The target is an HD-GYP domain-containing protein from the Terrabacteria group.

Target sequence: MNRYRKLHESRRELEVAYDALQRAYDTTIVGWSRALDLRDQETEGHSQRVTEMTIRMAQAVGLSEADIIHVRRGALLHDIGKLGIPDAILHKPGPLSDEEWVIMRKHPEYAYEWLVPIEYLRPALDIPYNHHERWDGGGYPRKLAGTAIPLAARMFALADVWDALRSDRPYRKGWPIARVKEHIAGLSGSHFDPDLAPIFLTLHEDDV

Starting minibinder sequence: MLKDFLTMFRISRKILNRVLRAGKKFKKNGNPEDSKRIKKFVSVMAEAYYENYEILKKVIRIKKSIKELKEEEEE

Predicted starting complex, target first:
């Protein structure tokens, strides 16, 4: 009976179509990431650079290819929750007030709220939700400390701070590489995971 | 499947609105390269949406066929 062969062929076709859908969705979130970078010209390419550095960390610590896919997705989308932040706060040229910071600190929760209904992205939420947590527990939104912070978010924090300090801003030039390395090393065990910070710095050893 | 697609579409609309507001600032600042990037972004997003939908329809159709084949086997 050909029914047995038809079922096998249909399952193969489903696998192929599902993989194509996953890749199409991945193309969509790359577009989202680029669009989010566009709204702030001084950070053009920021999400791509931070994603690549985070992936290098994930490879160095031995994550599987399957896990790295979700790390990539999460890193690309880390700041999507800023869509919920008013433009007056998001684009303020000076420091935020305490009241404005209460609003700004909601963007990881907005990212979680908006992405969790999307099953394809659910495994990727560690970075969007937790990328502002600090190793010492002084971060947000949940004040997680130590290894309670997901590994992907602990790796991402290093890449995010590196890119922020290396990048030129309208009111300051990016820091020299040596200064950024000293800053990250000095925050090992407070802002950053003390096991991950040395690994990250080793990956940038050849940078001038 | 359909839920993920619809939710992603809604998020795409939010992002588009923010990009269009940024584009108004770019025009005031006289940067024509950013206006071109915005128009290209809108076009790319529209194409991605239609491609995603076509693939989604194929996935749904195949899953329905598998379910029907399994039910016929159980007869």
């Amino acid at each position: 009976m050909n029914r047995y062969r038809k079922l096998h062929e249909s399952r193969r076709e489903l696998e192929v179509a599902y993989d194509a859908l996953q890749r199409a969705y991945d193309t969509t979130i790359v577009g989202w990431s680029r669009a989010l970078d566009l709204r702030d010209q001084e950070t053009e390419g920021h999400s791509q650079r931070v994603t690549e550095m985070t992936i290098r960390m994930a490879q160095a610590v031995g994550l599987s290819e399957a896990d790295i896919i979700h790390v990539r997705r999460g890193a690309l989308l880390h700041d999507i929750g800023k869509l919920g932040i008013p433009d007056a706060i998001l684009h303020k040229p000076g420091p935020l007030s305490d009241e404005e910071w209460v609003i700004m600190r909601k963007h990881p929760e907005y990212a979680y709220e908006w992405l969790v209904p999307i099953e394809y992205l659910r495994p990727a939420l560690d970075i969007p939700y937790n990328h502002h947590e600090r190793w010492d527990g002084g971060g947000y939104p949940r004040k997680l400390a130590g290894t309670a912070i997901p590994l992907a978010a602990r790796m991402f924090a290093l890449a995010d701070v590196w890119d922020a300090l290396r990048s030129d801003r309208p009111y300051r030039k990016g820091w020299p590489i040596a200064r950024v390395k000293e800053h990250i090393a000095g925050l090992s065990g407070s802002h950053f995971d003390p096991d991950l910070a040395p690994i990250f710095l080793t990956l940038h050893e050849d940078d001038v | 499947m359909l839920k993920d697609f619809l939710t992603m579409f809604r998020i795409s609309r939010k992002i588009l609105n923010r990009v269009l507001r940024a584009g108004k600032k770019f025009k005031k600042n006289g940067n024509p390269e950013d206006s071109k990037r915005i128009k290209k972004f809108v076009s790319v997003m529209a194409e991605a949406y239609y491609e995603n939908y076509e693939i989604l329809k194929k996935v749904i159709r195949i899953k329905k066929s598998i379910k029907e084949l399994k039910e016929e086997e159980e007869e």

The structures and binding effects described here, however plausible, are computed and have not been measured.

The first mutant changes binder aspartate 4 to tyrosine, arginine 37 to lysine, phenylalanine 41 to valine and isoleucine 66 to phenylalanine. On the target, Asp4 hydrogen-bonds to the backbone of Glu119 and Tyr120, Arg37 grazes Leu38, Phe41 rests on Ala35, and Ile66 lies against Leu7, Ser10, Arg11 and Leu14. Computed binding goes down. The mutant has no reliable placement, and although losing the aspartate's hydrogen bonds may matter, no single change can be blamed.

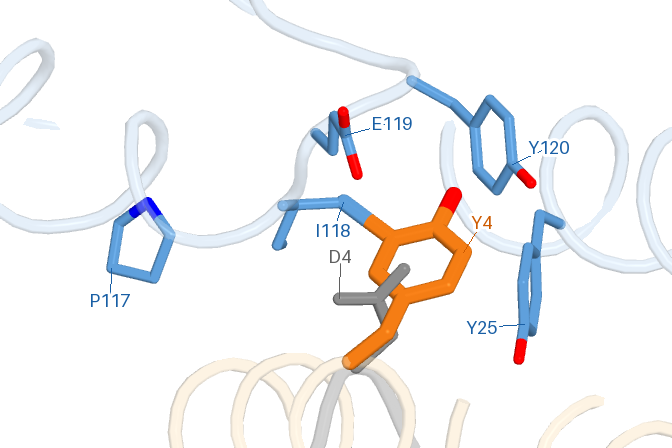
Binder aspartate 4 to tyrosine near target Ile118, Glu119 and Tyr120, with the old side chain gray, the new one orange and target residues blue. Dashes in these pictures mark polar contacts in a single prediction; a bond that most other predictions lack is treated as absent in the text.

The next changes methionine 8 to phenylalanine, arginine 18 to lysine, isoleucine 55 to methionine and isoleucine 66 to glutamine. Met8 sits among target Tyr25, Thr28, Trp32, Ile118 and Tyr120. Arg18 bonds to the target backbone at Leu83 and Ile85 and pairs with Asp87, while Ile55 covers target Ala20 and Leu21. This mutant is a poorer predicted binder. Met55 keeps its partners, but Phe8 retains only Thr28 and Trp32, Lys18 only Leu83, and Gln66 hardly reaches the target. Binder Arg21 also loses its salt bridge to Asp87, so the cost may be spread widely.

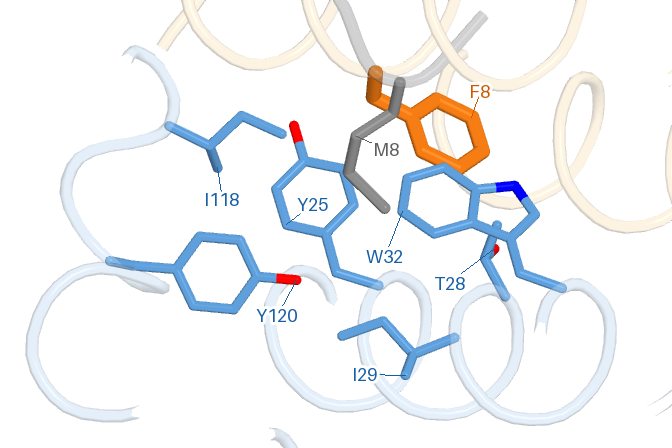
Binder methionine 8 to phenylalanine near target Tyr25, Thr28 and Trp32.

Another mutant changes aspartate 4 to glutamate, arginine 21 to histidine, lysine 25 to glutamine and lysine 63 to proline. Asp4 lies near the like-charged target Glu119, and the other three contact target Asp87, His91 and Leu14, respectively. It comes out far behind in the prediction, with no dependable pose. Proline lacks the backbone hydrogen a helix needs and is a plausible culprit, though it is not tested alone.

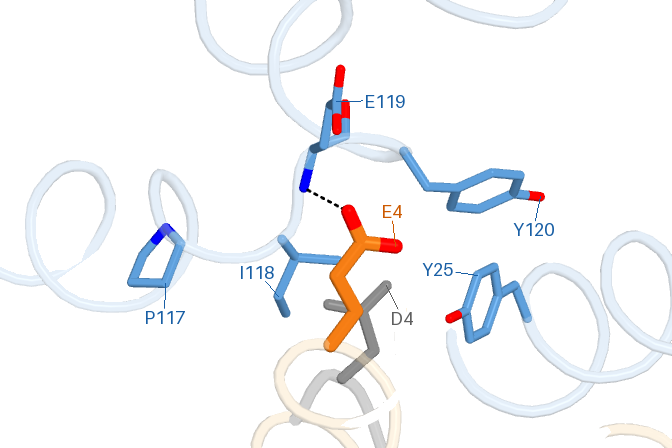
Binder aspartate 4 to glutamate near target Ile118, Glu119 and Tyr120.

Isoleucine 62 to valine trims a methyl group from a side chain touching target Ser10, Glu13 and Leu14. The change is computed to be unfavorable. Valine keeps those neighbors, yet distant binder Arg18 and Arg21 lose their salt bridges to target Asp87. The local contacts do not explain this result.

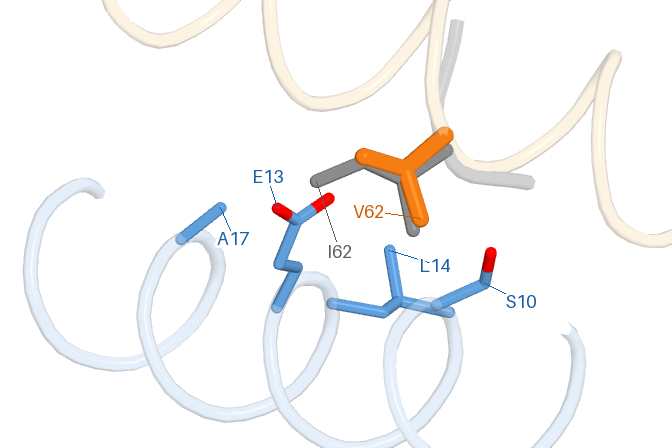
Binder isoleucine 62 to valine near target Ser10, Glu13 and Leu14.

Isoleucine 15 to arginine replaces a residue nestled against target Trp32 and Leu83. The mutant is expected to be a much weaker binder and cannot be placed with confidence. A long, charged side chain probably suits this hydrophobic pocket badly.

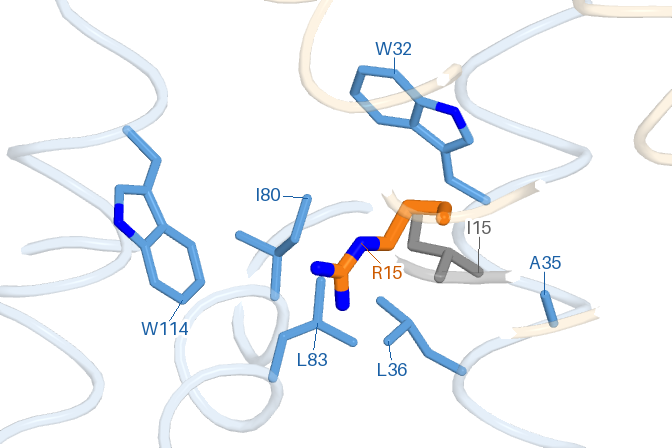
Binder isoleucine 15 to arginine, laid onto the parent's pose, near target Trp32, Leu36 and Leu83.

Phenylalanine 5 to lysine alters a residue that only brushes target Tyr25. Computed binding drops sharply, and the pose becomes uncertain. So light a contact hardly accounts for the loss; the ring may instead support the packing of the binder's own helices.

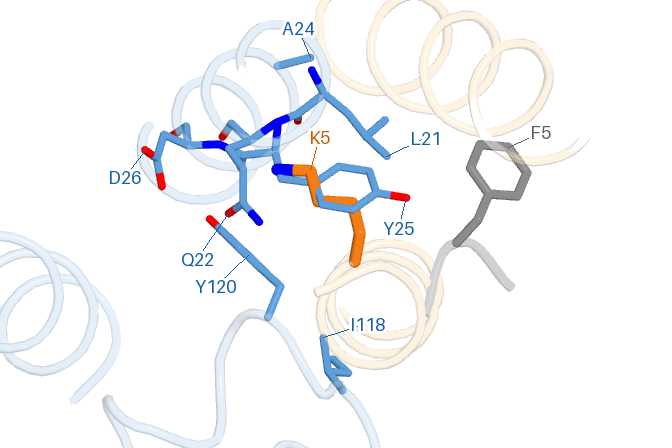
Binder phenylalanine 5 to lysine, laid onto the parent's pose, near target Leu21, Gln22 and Tyr25.

Methionine 8 to serine is combined with valine 59 to threonine, leucine 69 to isoleucine and lysine 70 to histidine. Met8 fills the hollow beside target Trp32, Val59 meets target Ala17 and Tyr18, Leu69 meets Lys6 and Leu7, and Lys70 lies near the like-charged Arg11. The result is a far poorer predicted binder without a trustworthy pose. Small polar groups at 8 and 59 plausibly give up hydrophobic burial, but the effects cannot be separated.

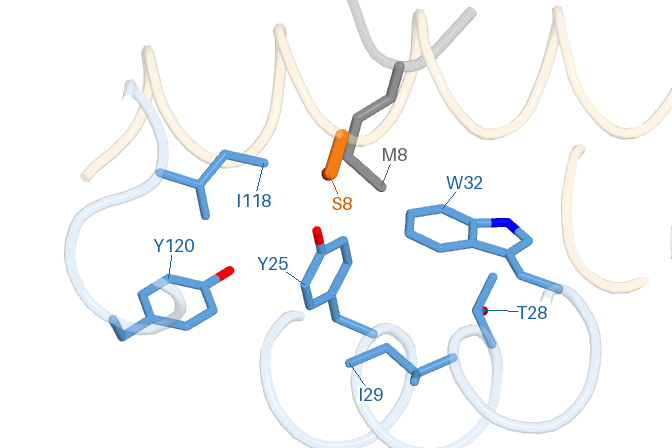
Binder methionine 8 to serine near target Tyr25, Trp32 and Tyr120.

Methionine 8 to phenylalanine returns with serine 12 to asparagine, asparagine 52 to alanine and lysine 58 to isoleucine. Ser12 hydrogen-bonds to target Trp32, beside Met8, and Asn52 to target Thr28, while Lys58 has no steady partner. The combination is computed to be unfavorable, and its placement is unclear. Alanine cannot make the bond to Thr28, and asparagine may crowd Trp32; either could contribute.

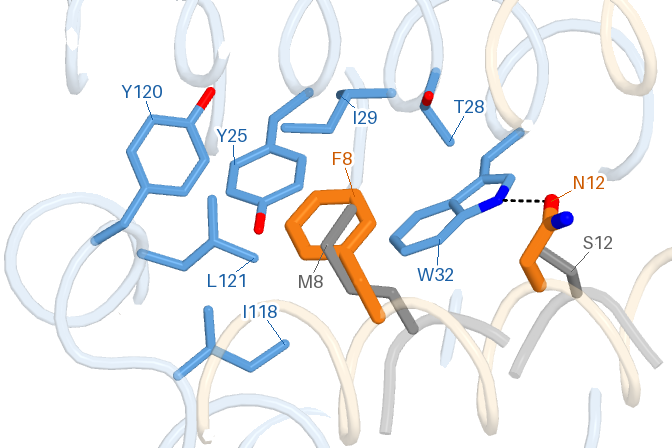
Binder methionine 8 to phenylalanine and serine 12 to asparagine near target Thr28, Trp32 and Tyr120.

The following mutant changes phenylalanine 5 to valine, isoleucine 11 to threonine, isoleucine 15 to leucine and glutamate 72 to lysine. Phe5 skims target Tyr25, Ile11 and Ile15 both lean on target Trp32, and the backbone of Glu72 bonds to target Arg3. It comes out behind in the prediction, again without a settled pose. Disturbed packing around Trp32 is one possible cause.

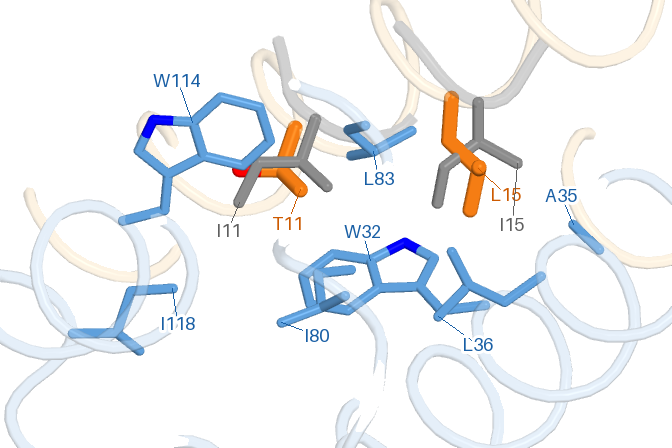
Binder isoleucine 15 to leucine and isoleucine 11 to threonine near target Trp32, Leu83 and Trp114.

Phenylalanine 41 to glutamine replaces a ring whose only target partner is Ala35. This mutant is expected to be a stronger binder. The glutamine hydrogen-bonds to the backbone of target Gly31 and lies along Arg34, Ala35 and Leu38. Elsewhere, binder Lys14, Ile15 and Val19 gain contact with target Leu83, Leu36 and Arg39, respectively. A slimmer side chain with a polar tip probably lets the helices settle more closely. The change is carried forward into the parent sequence.

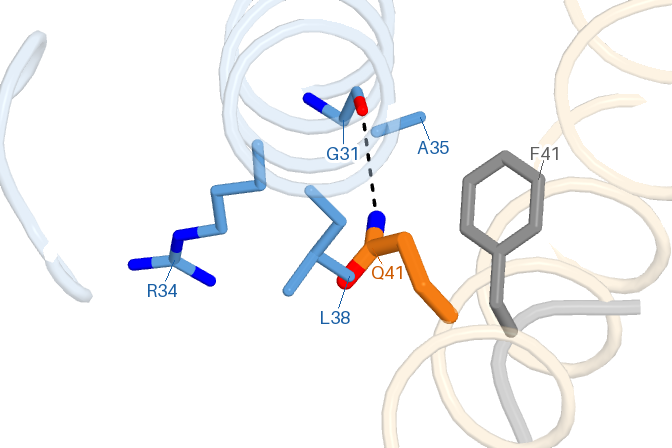
Binder phenylalanine 41 to glutamine near target Gly31, Arg34, Ala35 and Leu38.

Arginine 37 to histidine alters a residue that now rests on target Leu38. Computed binding goes down. Histidine still touches Leu38, but binder Ile15 and Met45 part from target Leu36 and Gly31, and binder Lys63 loses a hydrogen bond to target Tyr18. These remote losses suggest a shifted fit, for which the local contact gives no clear reason.

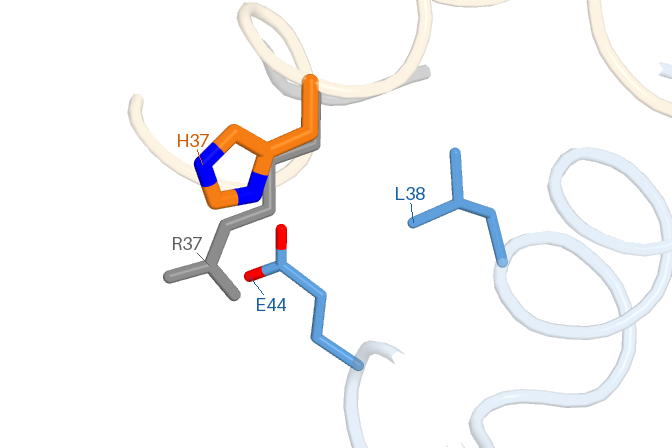
Binder arginine 37 to histidine near target Leu38 and Glu44.

Phenylalanine 26 to leucine replaces a ring lying against the target's Gln41, in a loop. The mutant is a poorer predicted binder. Leucine makes no lasting target contact, and binder Ile15 and Val19 slip away from target Leu36 and Arg39. The ring's reach seems to help hold this end of the helix down.

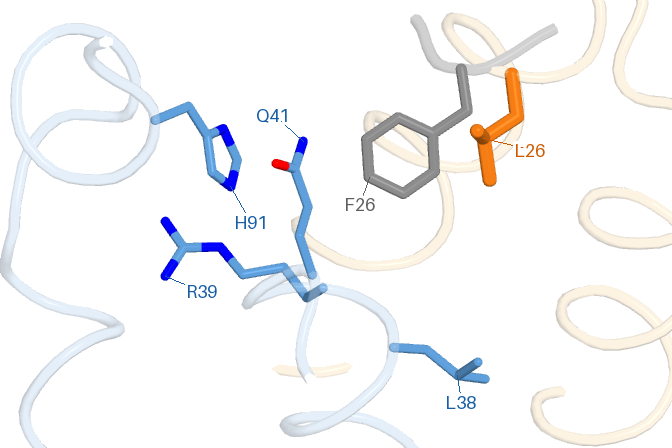
Binder phenylalanine 26 to leucine near target Arg39, Gln41 and His91.

Isoleucine 15 to leucine, now on its own, reshapes the side chain touching target Trp32, Leu36 and Leu83. It comes out far behind in the prediction. Leucine keeps these partners and adds Ala35, but binder Lys14, Val19 and Gln41 lose target Leu83, Arg39 and Arg34, respectively. Since arginine also fares badly here, the pocket appears to need isoleucine's shape as well as its hydrophobicity.

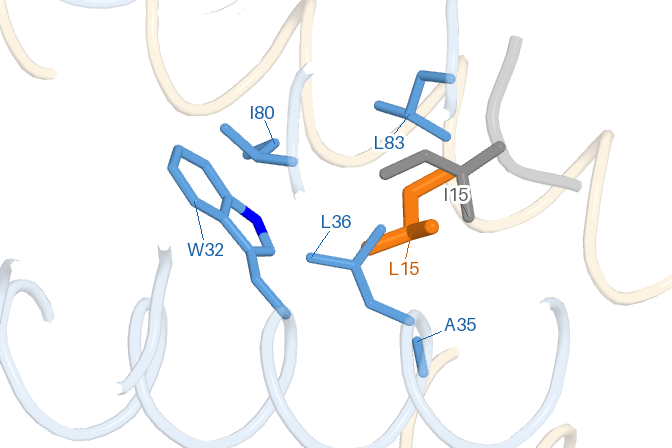
Binder isoleucine 15 to leucine near target Trp32, Ala35, Leu36 and Leu83.

Methionine 8 to phenylalanine is next joined by lysine 14 to phenylalanine, isoleucine 62 to valine and isoleucine 66 to tyrosine. Met8 occupies its hollow by target Trp32, Lys14 touches target Leu83 and Trp114, and Ile62 and Ile66 flank target Leu14. The set is computed to be favorable. Phe8 keeps the methionine's partners and adds target Ile29 and Leu121, while the other three retain their neighbors. Binder Met1 gains contacts around target Tyr25, and binder Asp4 leaves the repelling charge of Glu119. Aromatic rings may cover these largely hydrophobic patches better, but no change earns individual credit: Phe8 also appears in unfavorable sets, and Val62 alone lowers computed binding in the earlier parent. All four enter the parent sequence.

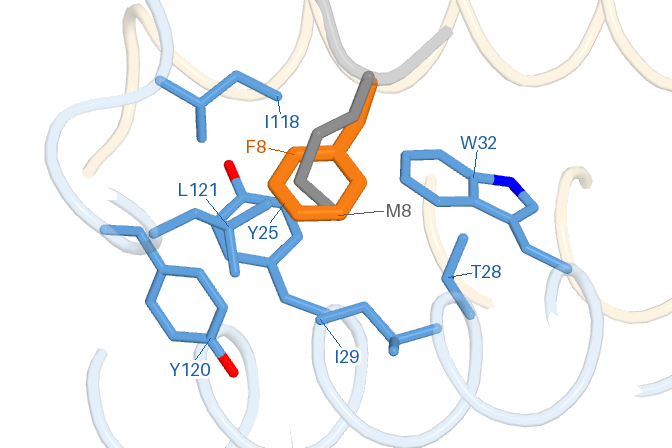
Binder methionine 8 to phenylalanine near target Tyr25, Ile29, Trp32 and Leu121.

Alanine 22 to phenylalanine enlarges a residue that scarcely reaches target Arg39 and His91. The mutant is expected to be a much weaker binder. The ring meets target Arg39, Gln41 and His91, but binder Val19 and Phe26 lose their hold on Arg39 and Gln41, and binder Met1 leaves target Tyr120. The added bulk probably displaces neighbors that already fit.

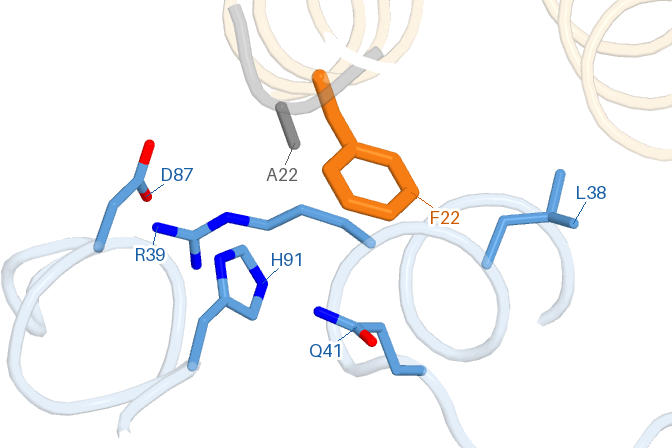
Binder alanine 22 to phenylalanine near target Arg39, Gln41 and His91.

The best design overall therefore carries Phe8, Phe14, Gln41, Val62 and Tyr66. It has a confidently modelled interface and is a far better predicted binder than the starting design.

Final sequence: MLKDFLTFFRISRFILNRVLRAGKKFKKNGNPEDSKRIKKQVSVMAEAYYENYEILKKVIRVKKSYKELKEEEEE

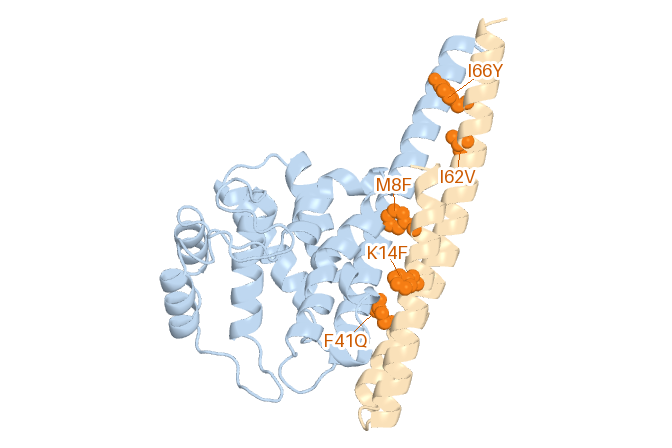
The whole final complex, with the target pale blue, the binder pale orange and side chains that differ from the start as orange spheres.

Against this target, the predictions favor close hydrophobic packing around its Trp32, Leu83 and Trp114. Binder Ile15 is especially sensitive, and Phe8, Ile11 and Phe14 complete the cluster. The binder's other helix follows the target from Leu21 to Leu7 with Ile55, Val59, Val62 and Tyr66, though their separate contributions remain uncertain.

Polar side chains are favored where they find a hydrogen-bond partner, most clearly binder Gln41 at the backbone of target Gly31. Binder Asp4, Ser12, Arg18 and Asn52 also make such bonds, but are never changed alone. The predictions further favor keeping phenylalanine at binder positions 5 and 26, arginine at 37 and a small residue at 22. They disfavor lysine at 5, charge or altered branching at 15, and bulk that gains contacts at its neighbors' expense.